The surface that the binder covers lies near the end of the target chain, where two helices are joined by a short loop. The target is the small ribosomal subunit protein bS16 from an unclassified member of the Mycoplasmatales. The first helix offers Lys63, Leu66 and Lys67, and the loop offers Gly69, Ala70, Gln71 and Pro72. The second helix offers Glu77, Ile80 and Lys81, with Leu84 at the chain's end. It is a mixed surface: greasy leucines and an isoleucine, ringed by lysines, with one acidic residue, Glu77, within reach.

Target sequence: MVVKIRLTQRGKKHQRSYRIIAVDSRKPRDTGKYLEELGSCHYNPRTKKIEFNLKDKDKENIKKWLKRGAQPTEATEELIKKYL

The binder was a nanobody, a single antibody domain that grips its target mainly through three loops, CDR1, CDR2 and CDR3. Its residues are numbered sequentially along the chain shown, not by an antibody scheme.

Starting nanobody: DVQLVESGGGLVHPGGSLRLSCAASGRLSDFYGVGWFRQAPGKDREFVAAIDIDGGRTYYADSVQGRFTISRDNDKNSVYLQMNSLKPEDTAVYYCAARLISYGGRDPSKYYYWGRGTQVTVSS

Co-folded model of the target and the binder:
């Protein structure tokens, strides 16, 4: 089983909100199924930046998944480098 | 917040030895690996050595193989780089870096935490 860490969009079209999730790479992408929610972030149109809402517990959980071999997508890796 | 602090740099004659230390503010077991990179003036940052924390697997650049040894001490929360048979081309700022992911141990873009660096100068 290869676990990916990726962003999944939630919210309305004018409000770009995302969840950071751990998913099994072998399962269908469009079903919305995932192993665990790891945190949230949103796009701030005023600053034109993605902003994380990560508590220390969220950061520790992401680190545990990464150490166990979870592979962030490129987009998620960029955000993790900035905020983790 | 994770902080990495390098120490042990300095000026040494060719053929000499130095031991660099990297002290982590968090536990080393929180990382998959720790590595050393170096950057000479006007050049890109290059891989030197890395160690995977849980398995102890070590990796070396060809240019330092046999001369440098990376090791760790989990009780002191530190990683070390023993540098022997130093050459003028080893002159650089040496950076300690930590990696959370299980791959890319030679790739600086895969290291998320970096120290400020320590200068090593090898000169007559």
């Amino acid at each position: 089983m290869v676990v990916k860490i990726r962003l999944t969009q939630r919210g309305k079209k004018h409000q770009r909100s995302y969840r950071i999730i751990a998913v099994d790479s072998r399962k269908p992408r469009d079903t919305g199924k995932y192993l665990e929610e790891l945190g949230s972030c949103h796009y701030n149109p005023r600053t034109k930046k993605i902003e994380f809402n990560l508590k220390d517990k969220d950061k520790e959980n992401i680190k545990k998944w990464l150490k166990r071999g979870a592979q962030p997508t490129e987009a998620t890796e960029e955000l993790i480098k900035k905020y983790l | 917040d994770v902080q990495l602090v390098e120490s042990g740099g300095g000026l040494v004659h060719p053929g000499g030895s130095l031991r660099l230390s990297c002290a982590a503010s968090g536990r080393l077991s929180d990382f998959y690996g720790v590595g050393w990179f170096r950057q000479a003036p006007g050049k890109d940052r290059e891989f030197v050595a890395a160690i995977d924390i849980d398995g102890g697997r070590t990796y070396y650049a060809d240019s330092v193989q046999g001369r440098f040894t990376i090791s760790r001490d989990n009780d002191k929360n530190s990683v070390y780089l023993q540098m022997n048979s130093l050459k003028p081309e080893d002159t650089a700022v040496y950076y300690c870096a930590a990696r959370l992911i299980s791959y890319g141990g030679r790739d600086p873009s895969k290291y998320y935490y970096w120290g400020r660096g320590t200068q090593v100068t090898v000169s007559s």

In the starting model, CDR3 did most of the work. Leu100 and Ile101 sat against Leu66, Lys110 formed a salt bridge with Glu77, and Tyr112 covered the second helix. CDR1 and CDR2 gathered around Lys67. The structures are models, and every verdict on binding is also computed, resting on how a structure prediction model judged the interface; nothing here was measured.

The first design carried Y112E, in CDR3. Tyr112 of the binder hydrogen-bonded to the target's Glu77 and lay against Glu77, Ile80 and Lys81. The replacement was predicted to bind more weakly, so the starting nanobody remained the working design. The model could not place Glu112 with any confidence. A likely reason is charge: glutamate brings a second negative group towards Glu77 and gives up the aromatic ring.

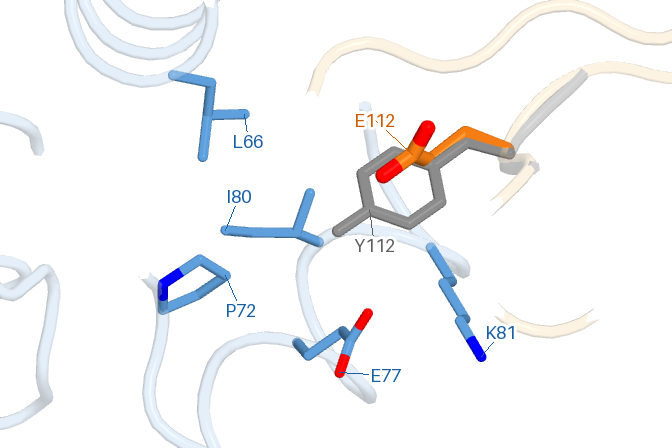
Y112E laid onto the earlier design's pose, with the old side chain in gray, the new one in orange, and the target's Leu66, Pro72, Glu77, Ile80 and Lys81 in blue. Throughout, dashed lines are the polar contacts of just the one model drawn; the description keeps to bonds found in a majority of the models.

Next came S29M, in CDR1. Ser29 held Lys67 of the target through a hydrogen bond from its backbone, not its side chain. The predicted effect was negative, and the working design was unchanged. No reliable position emerged for Met29. Any residue has a backbone, so the bond was not ruled out in principle; perhaps the much larger, greasy side chain fitted poorly beside a charged lysine.

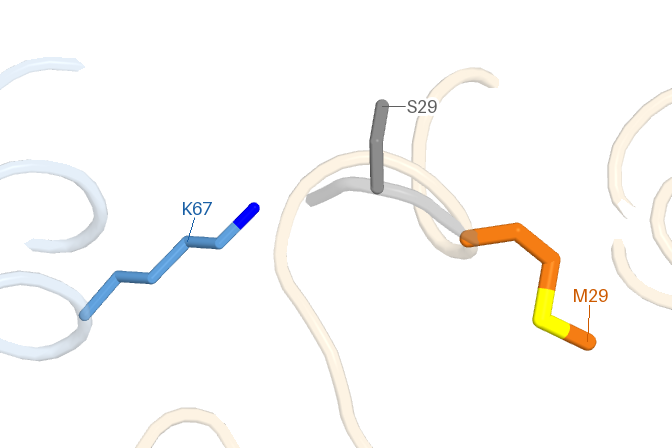
S29M laid onto the earlier design's pose, beside the target's Lys67.

K110L turned to the charged end of CDR3, where Lys110 formed a salt bridge with the target's Glu77. This design came out behind in the prediction and was set aside. Leu110 had no dependable placement in the model. Leucine is uncharged, so it cannot replace the salt bridge, which probably accounts for much of the loss.

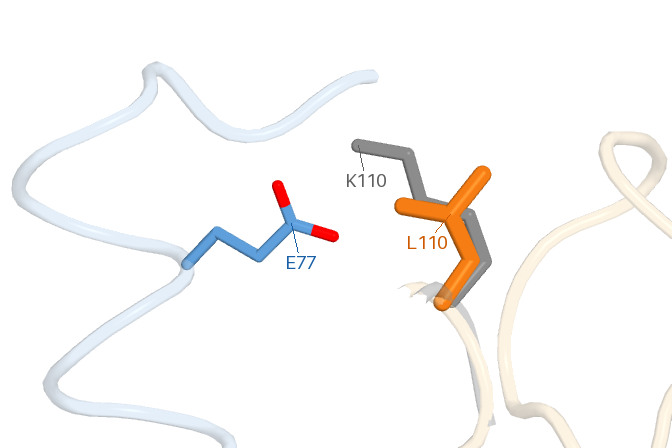
K110L laid onto the earlier design's pose, beside the target's Glu77.

L100Y changed a residue in the middle of the interface. Leu100 of the binder rested against the target's Leu66 and Leu84. With tyrosine there, the design was predicted to bind more tightly, and it became the working design. Tyr100 kept both leucine contacts, added Lys63 and Lys67, and hydrogen-bonded to Lys63. Nearby, Ser102 gained hydrogen bonds to Leu66 and Gly69, and Tyr112 reached Leu84, while Tyr113 lost its packing there. Tyrosine probably suited the spot because it is larger than leucine and pairs a greasy ring with a polar group, much as the surface pairs leucines with lysines.

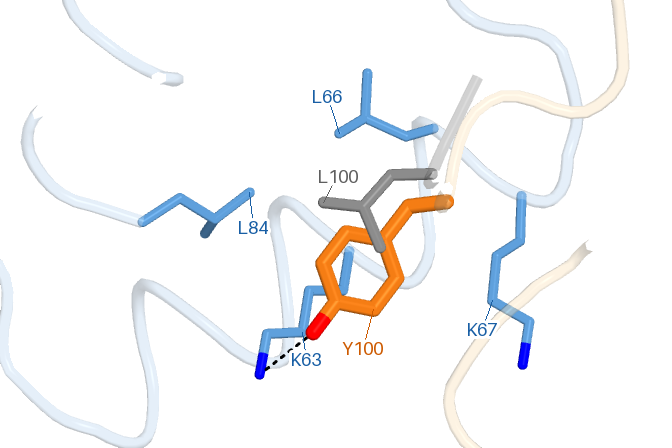
L100Y with the target's Lys63, Leu66, Lys67 and Leu84.

Y32T, in CDR1, was tried on that new background. Tyr32 lay against the target's Lys67. The replacement was predicted to be harmless, with no real change either way, and it was not carried forward. Thr32 made only slight contact with Lys67. The small side chain gave up most of the tyrosine's contact at no visible cost, which suggests that this contact contributed little.

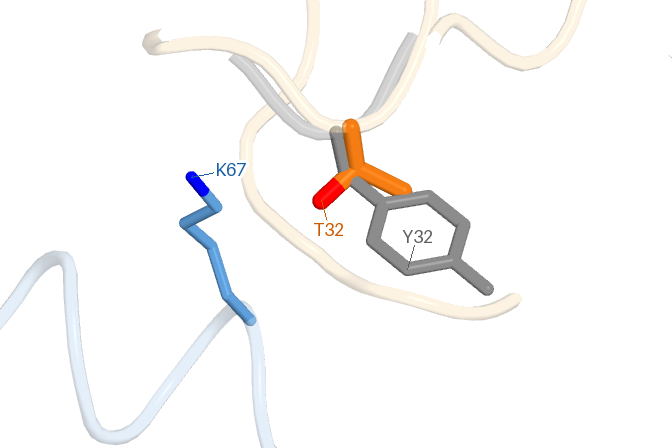
Y32T beside the target's Lys67.

The next design combined three replacements, F31Y/S109R/Y113I. Phe31, in CDR1, only grazed Lys67 of the target. Ser109, in CDR3, made a backbone hydrogen bond to Lys81, and the side chain of Tyr113, also in CDR3, hydrogen-bonded to the backbone of Leu84. Together the three came out ahead in the prediction, and all were kept in the working design. Yet the contacts do not show why. Tyr31 still only grazed Lys67, Arg109 kept the same backbone bond, and Ile113 lost its hydrogen bond and had only a light touch on Leu84. Because the three were never tested apart, none can be given the credit.

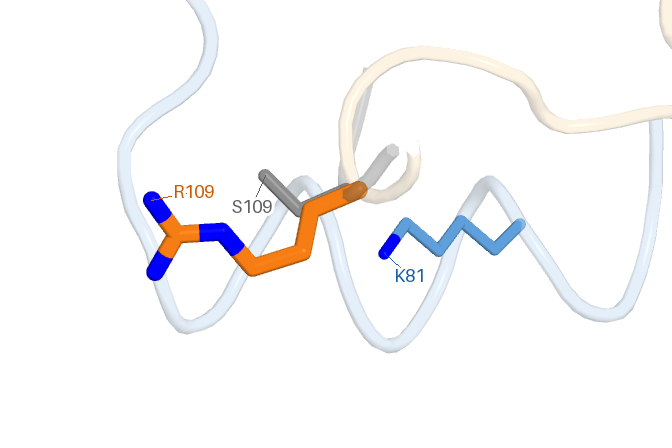
S109R, one of the three replacements, beside the target's Lys81.

S102P followed, in CDR3. In the working design, Ser102 brushed the target's Leu66, Lys67, Arg68 and Gly69 without a firm hold on any of them. Predicted affinity was higher with proline, and the replacement was carried forward. Pro102 settled against Lys67 and Gly69, and its neighbor Tyr103 gained packing on Gly69 and a hydrogen bond to the backbone of Ala70. There were losses too: Tyr32 left Lys67, and Tyr100 gave up its hydrogen bonds to Lys63 and Lys67. On balance, firmer contact with the target's loop may have outweighed them, since proline offers more nonpolar surface than serine.

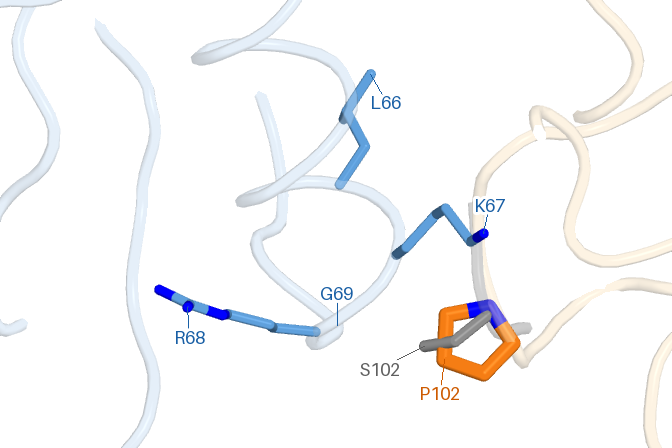
S102P with the target's Leu66, Lys67, Arg68 and Gly69.

Y100I went back to position 100, where Tyr100 now packed against Lys63, Leu66 and Leu84 of the target. The isoleucine version was predicted to bind more weakly, and tyrosine stayed. Ile100 still met Lys63 and Leu66 and picked up Lys67, but it no longer reached Leu84. Isoleucine is greasy enough for the leucines, but it is smaller than tyrosine and has no ring, so it probably covers this patch less well.

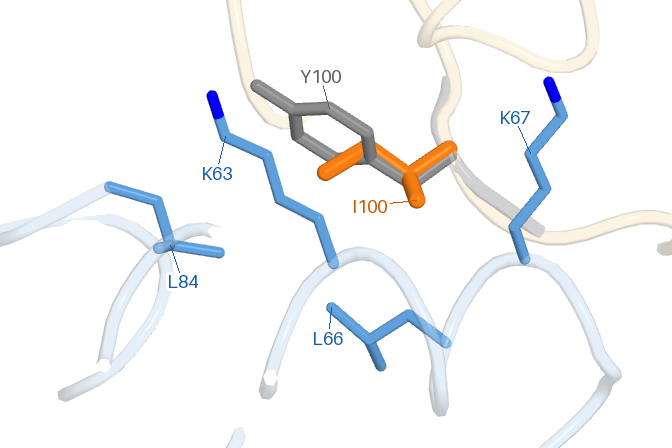
Y100I with the target's Lys63, Leu66, Lys67 and Leu84.

Y100N tested a small polar side chain against the same three contacts, to Lys63, Leu66 and Leu84. The predicted effect was strongly negative, and the working design stood. Asn100 could not be modeled in a trustworthy position. Asparagine is both smaller and more polar than tyrosine, a poor match for two leucines.

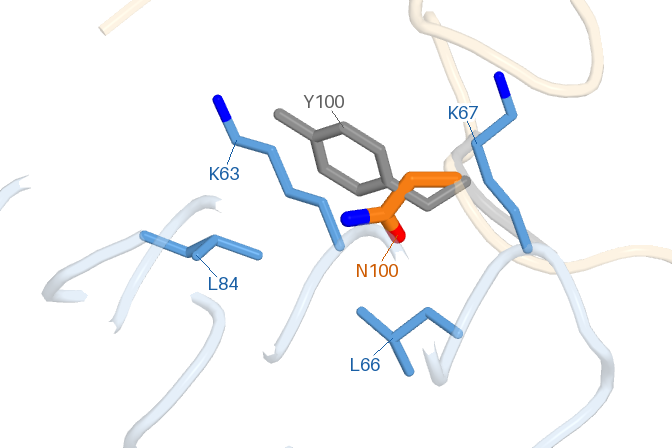
Y100N laid onto the earlier design's pose, with the target's Lys63, Leu66, Lys67 and Leu84.

I101V was a subtle replacement, shortening a greasy CDR3 side chain by one carbon. Ile101 rested against Leu66 of the target. The design was predicted to bind more tightly, and Val101 joined the working design. Val101 kept the contact with Leu66, while Pro102 next door lost its packing on Lys67. Nothing in these contacts explains the gain; they show only that the slightly smaller side chain still served.

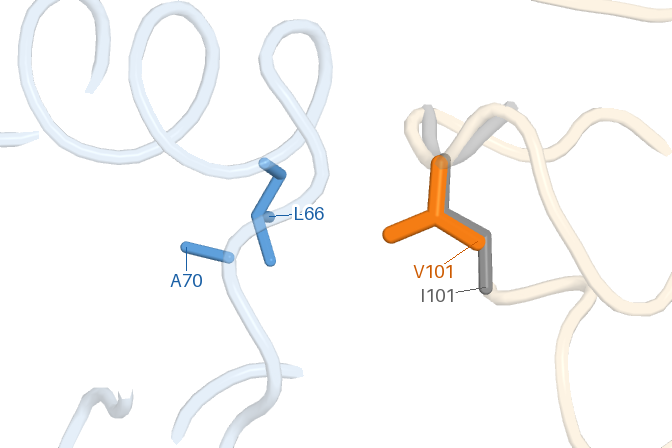
I101V with the target's Leu66 and Ala70.

Y112M asked whether a greasy, flexible side chain could stand in for Tyr112, which still hydrogen-bonded to the target's Glu77 and packed on Glu77, Ile80 and Lys81. Its predicted affinity was lower, so tyrosine was retained. Met112 kept Ile80 and Lys81 and added Leu66, but lost Glu77 altogether. Methionine can supply greasy contact but not tyrosine's hydrogen bond, a likely reason for the drop.

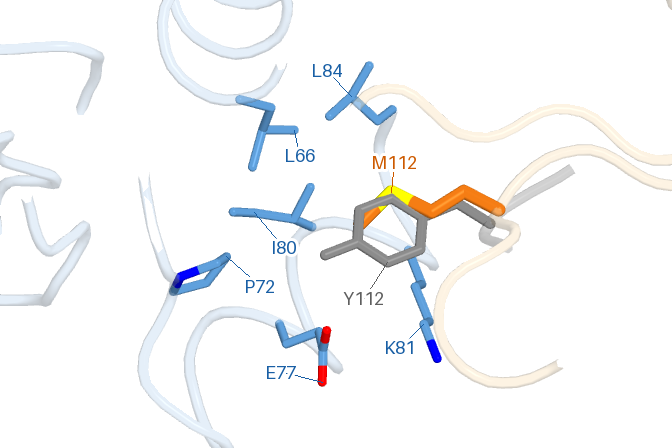
Y112M with the target's Leu66, Pro72, Glu77, Ile80, Lys81 and Leu84.

Y31R placed a positive charge in CDR1, where Tyr31 made only slight contact with Lys67 of the target. The replacement was predicted to be harmful, and severely so; it was dropped. The model settled on no dependable position for Arg31. Arginine and lysine are both positively charged, so repulsion is a plausible cause.

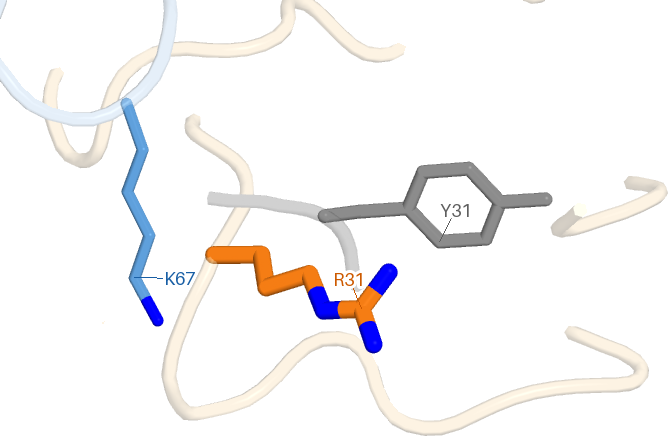
Y31R beside the target's Lys67.

Y112H kept an aromatic ring at position 112, but a smaller and more polar one. Tyr112 was still bound to Glu77 and packed along the target's second helix. The design fell far behind in the prediction, and the working design held. His112 had only faint contact with Ile80 and Lys81, and the neighboring salt bridge between Lys110 and Glu77 disappeared as well. An aromatic ring alone was evidently not enough; histidine's smaller size may have left the helix poorly covered.

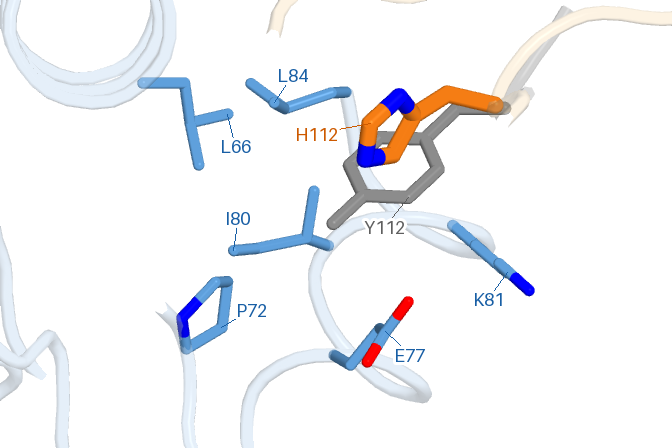
Y112H with the target's Leu66, Pro72, Glu77, Ile80, Lys81 and Leu84.

Y100E put a negative charge where Tyr100 packed on Lys63, Leu66 and Leu84 of the target. With a lysine so close, one might expect attraction. Even so, the design was predicted to bind much more weakly and was not kept. Glu100 was left without a confident placement. A charged side chain is poorly suited to sitting against two leucines, and that cost probably exceeded any attraction to Lys63.

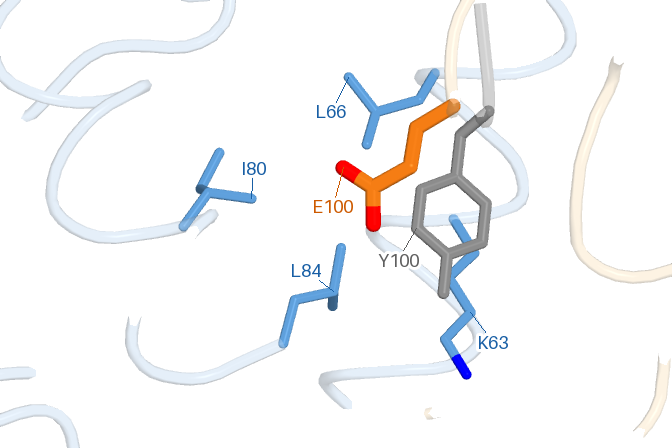
Y100E laid onto the earlier design's pose, with the target's Lys63, Leu66, Ile80 and Leu84.

D30Q removed a negative charge from CDR1. Asp30 lightly touched the target's Lys67. The predicted effect was negative and large, and aspartate stayed. Gln30 could not be placed reliably. Glutamine is polar but neutral, so losing a charge opposite to that of Lys67 may be part of the reason, though so light a contact hardly explains so large a drop.

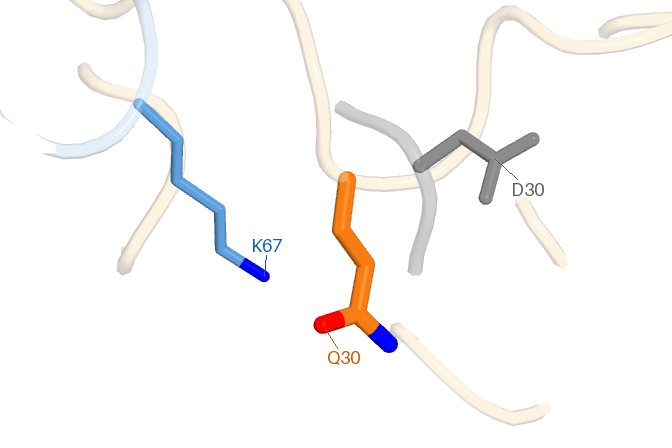
D30Q beside the target's Lys67.

Y112K offered Glu77 a positive partner in place of Tyr112, with its hydrogen bond to Glu77 and its packing on Glu77, Ile80 and Lys81. It came out far behind in the prediction, and Tyr112 was kept. Lys112 had no credible position in the model. Lysine could in principle attract Glu77, but it lacks the ring and brings a positive charge near the target's Lys81.

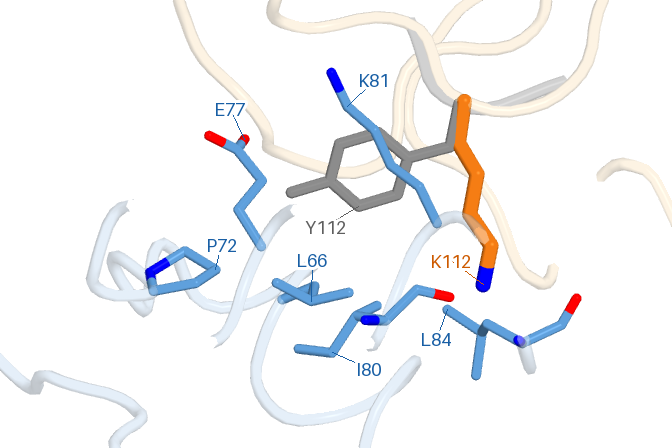
Y112K laid onto the earlier design's pose, with the target's Leu66, Pro72, Glu77, Ile80, Lys81 and Leu84.

The overall best was therefore the working design that came out of I101V. It carried F31Y/L100Y/I101V/S102P/S109R/Y113I and was predicted to bind far more tightly than the starting nanobody, although its modeled interface was only moderately confident.

Final nanobody: DVQLVESGGGLVHPGGSLRLSCAASGRLSDYYGVGWFRQAPGKDREFVAAIDIDGGRTYYADSVQGRFTISRDNDKNSVYLQMNSLKPEDTAVYYCAARYVPYGGRDPRKYYIWGRGTQVTVSS

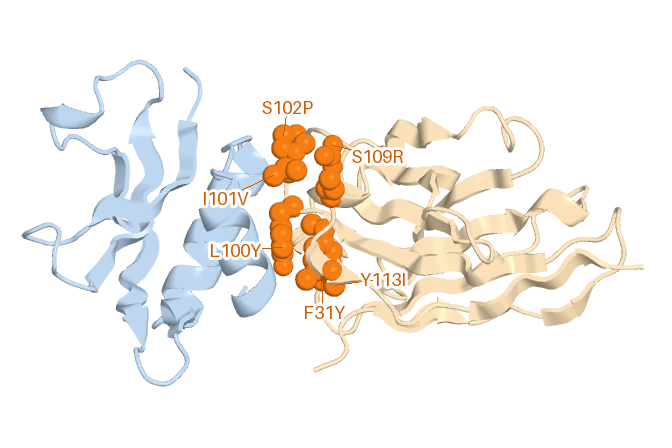
The whole final complex, with the target in pale blue, the binder in pale orange, and the side chains that differ from the start as orange spheres.

What, then, does this target want from a binder? The predictions favor a CDR3 that carries most of the interface. Position 100 should hold a large aromatic side chain with some polar character: tyrosine was favored over leucine, isoleucine, asparagine and glutamate against Lys63, Leu66 and Leu84. Position 112 also favors tyrosine, which both packs on the second helix and hydrogen-bonds to Glu77; glutamate, methionine, histidine and lysine all fell short. Position 110 favors a positive charge facing Glu77, judging by the one replacement tried there. Beside the target's loop, proline at 102 was favored over serine, and valine at 101 over isoleucine, though the reason for the latter is unclear.

Around Lys67, the predictions favor keeping Asp30 and a small Ser29, and avoiding added positive charge at position 31. Position 32 looks tolerant. The changes at 31, 109 and 113 helped as a set in the prediction, and their separate shares remain unknown.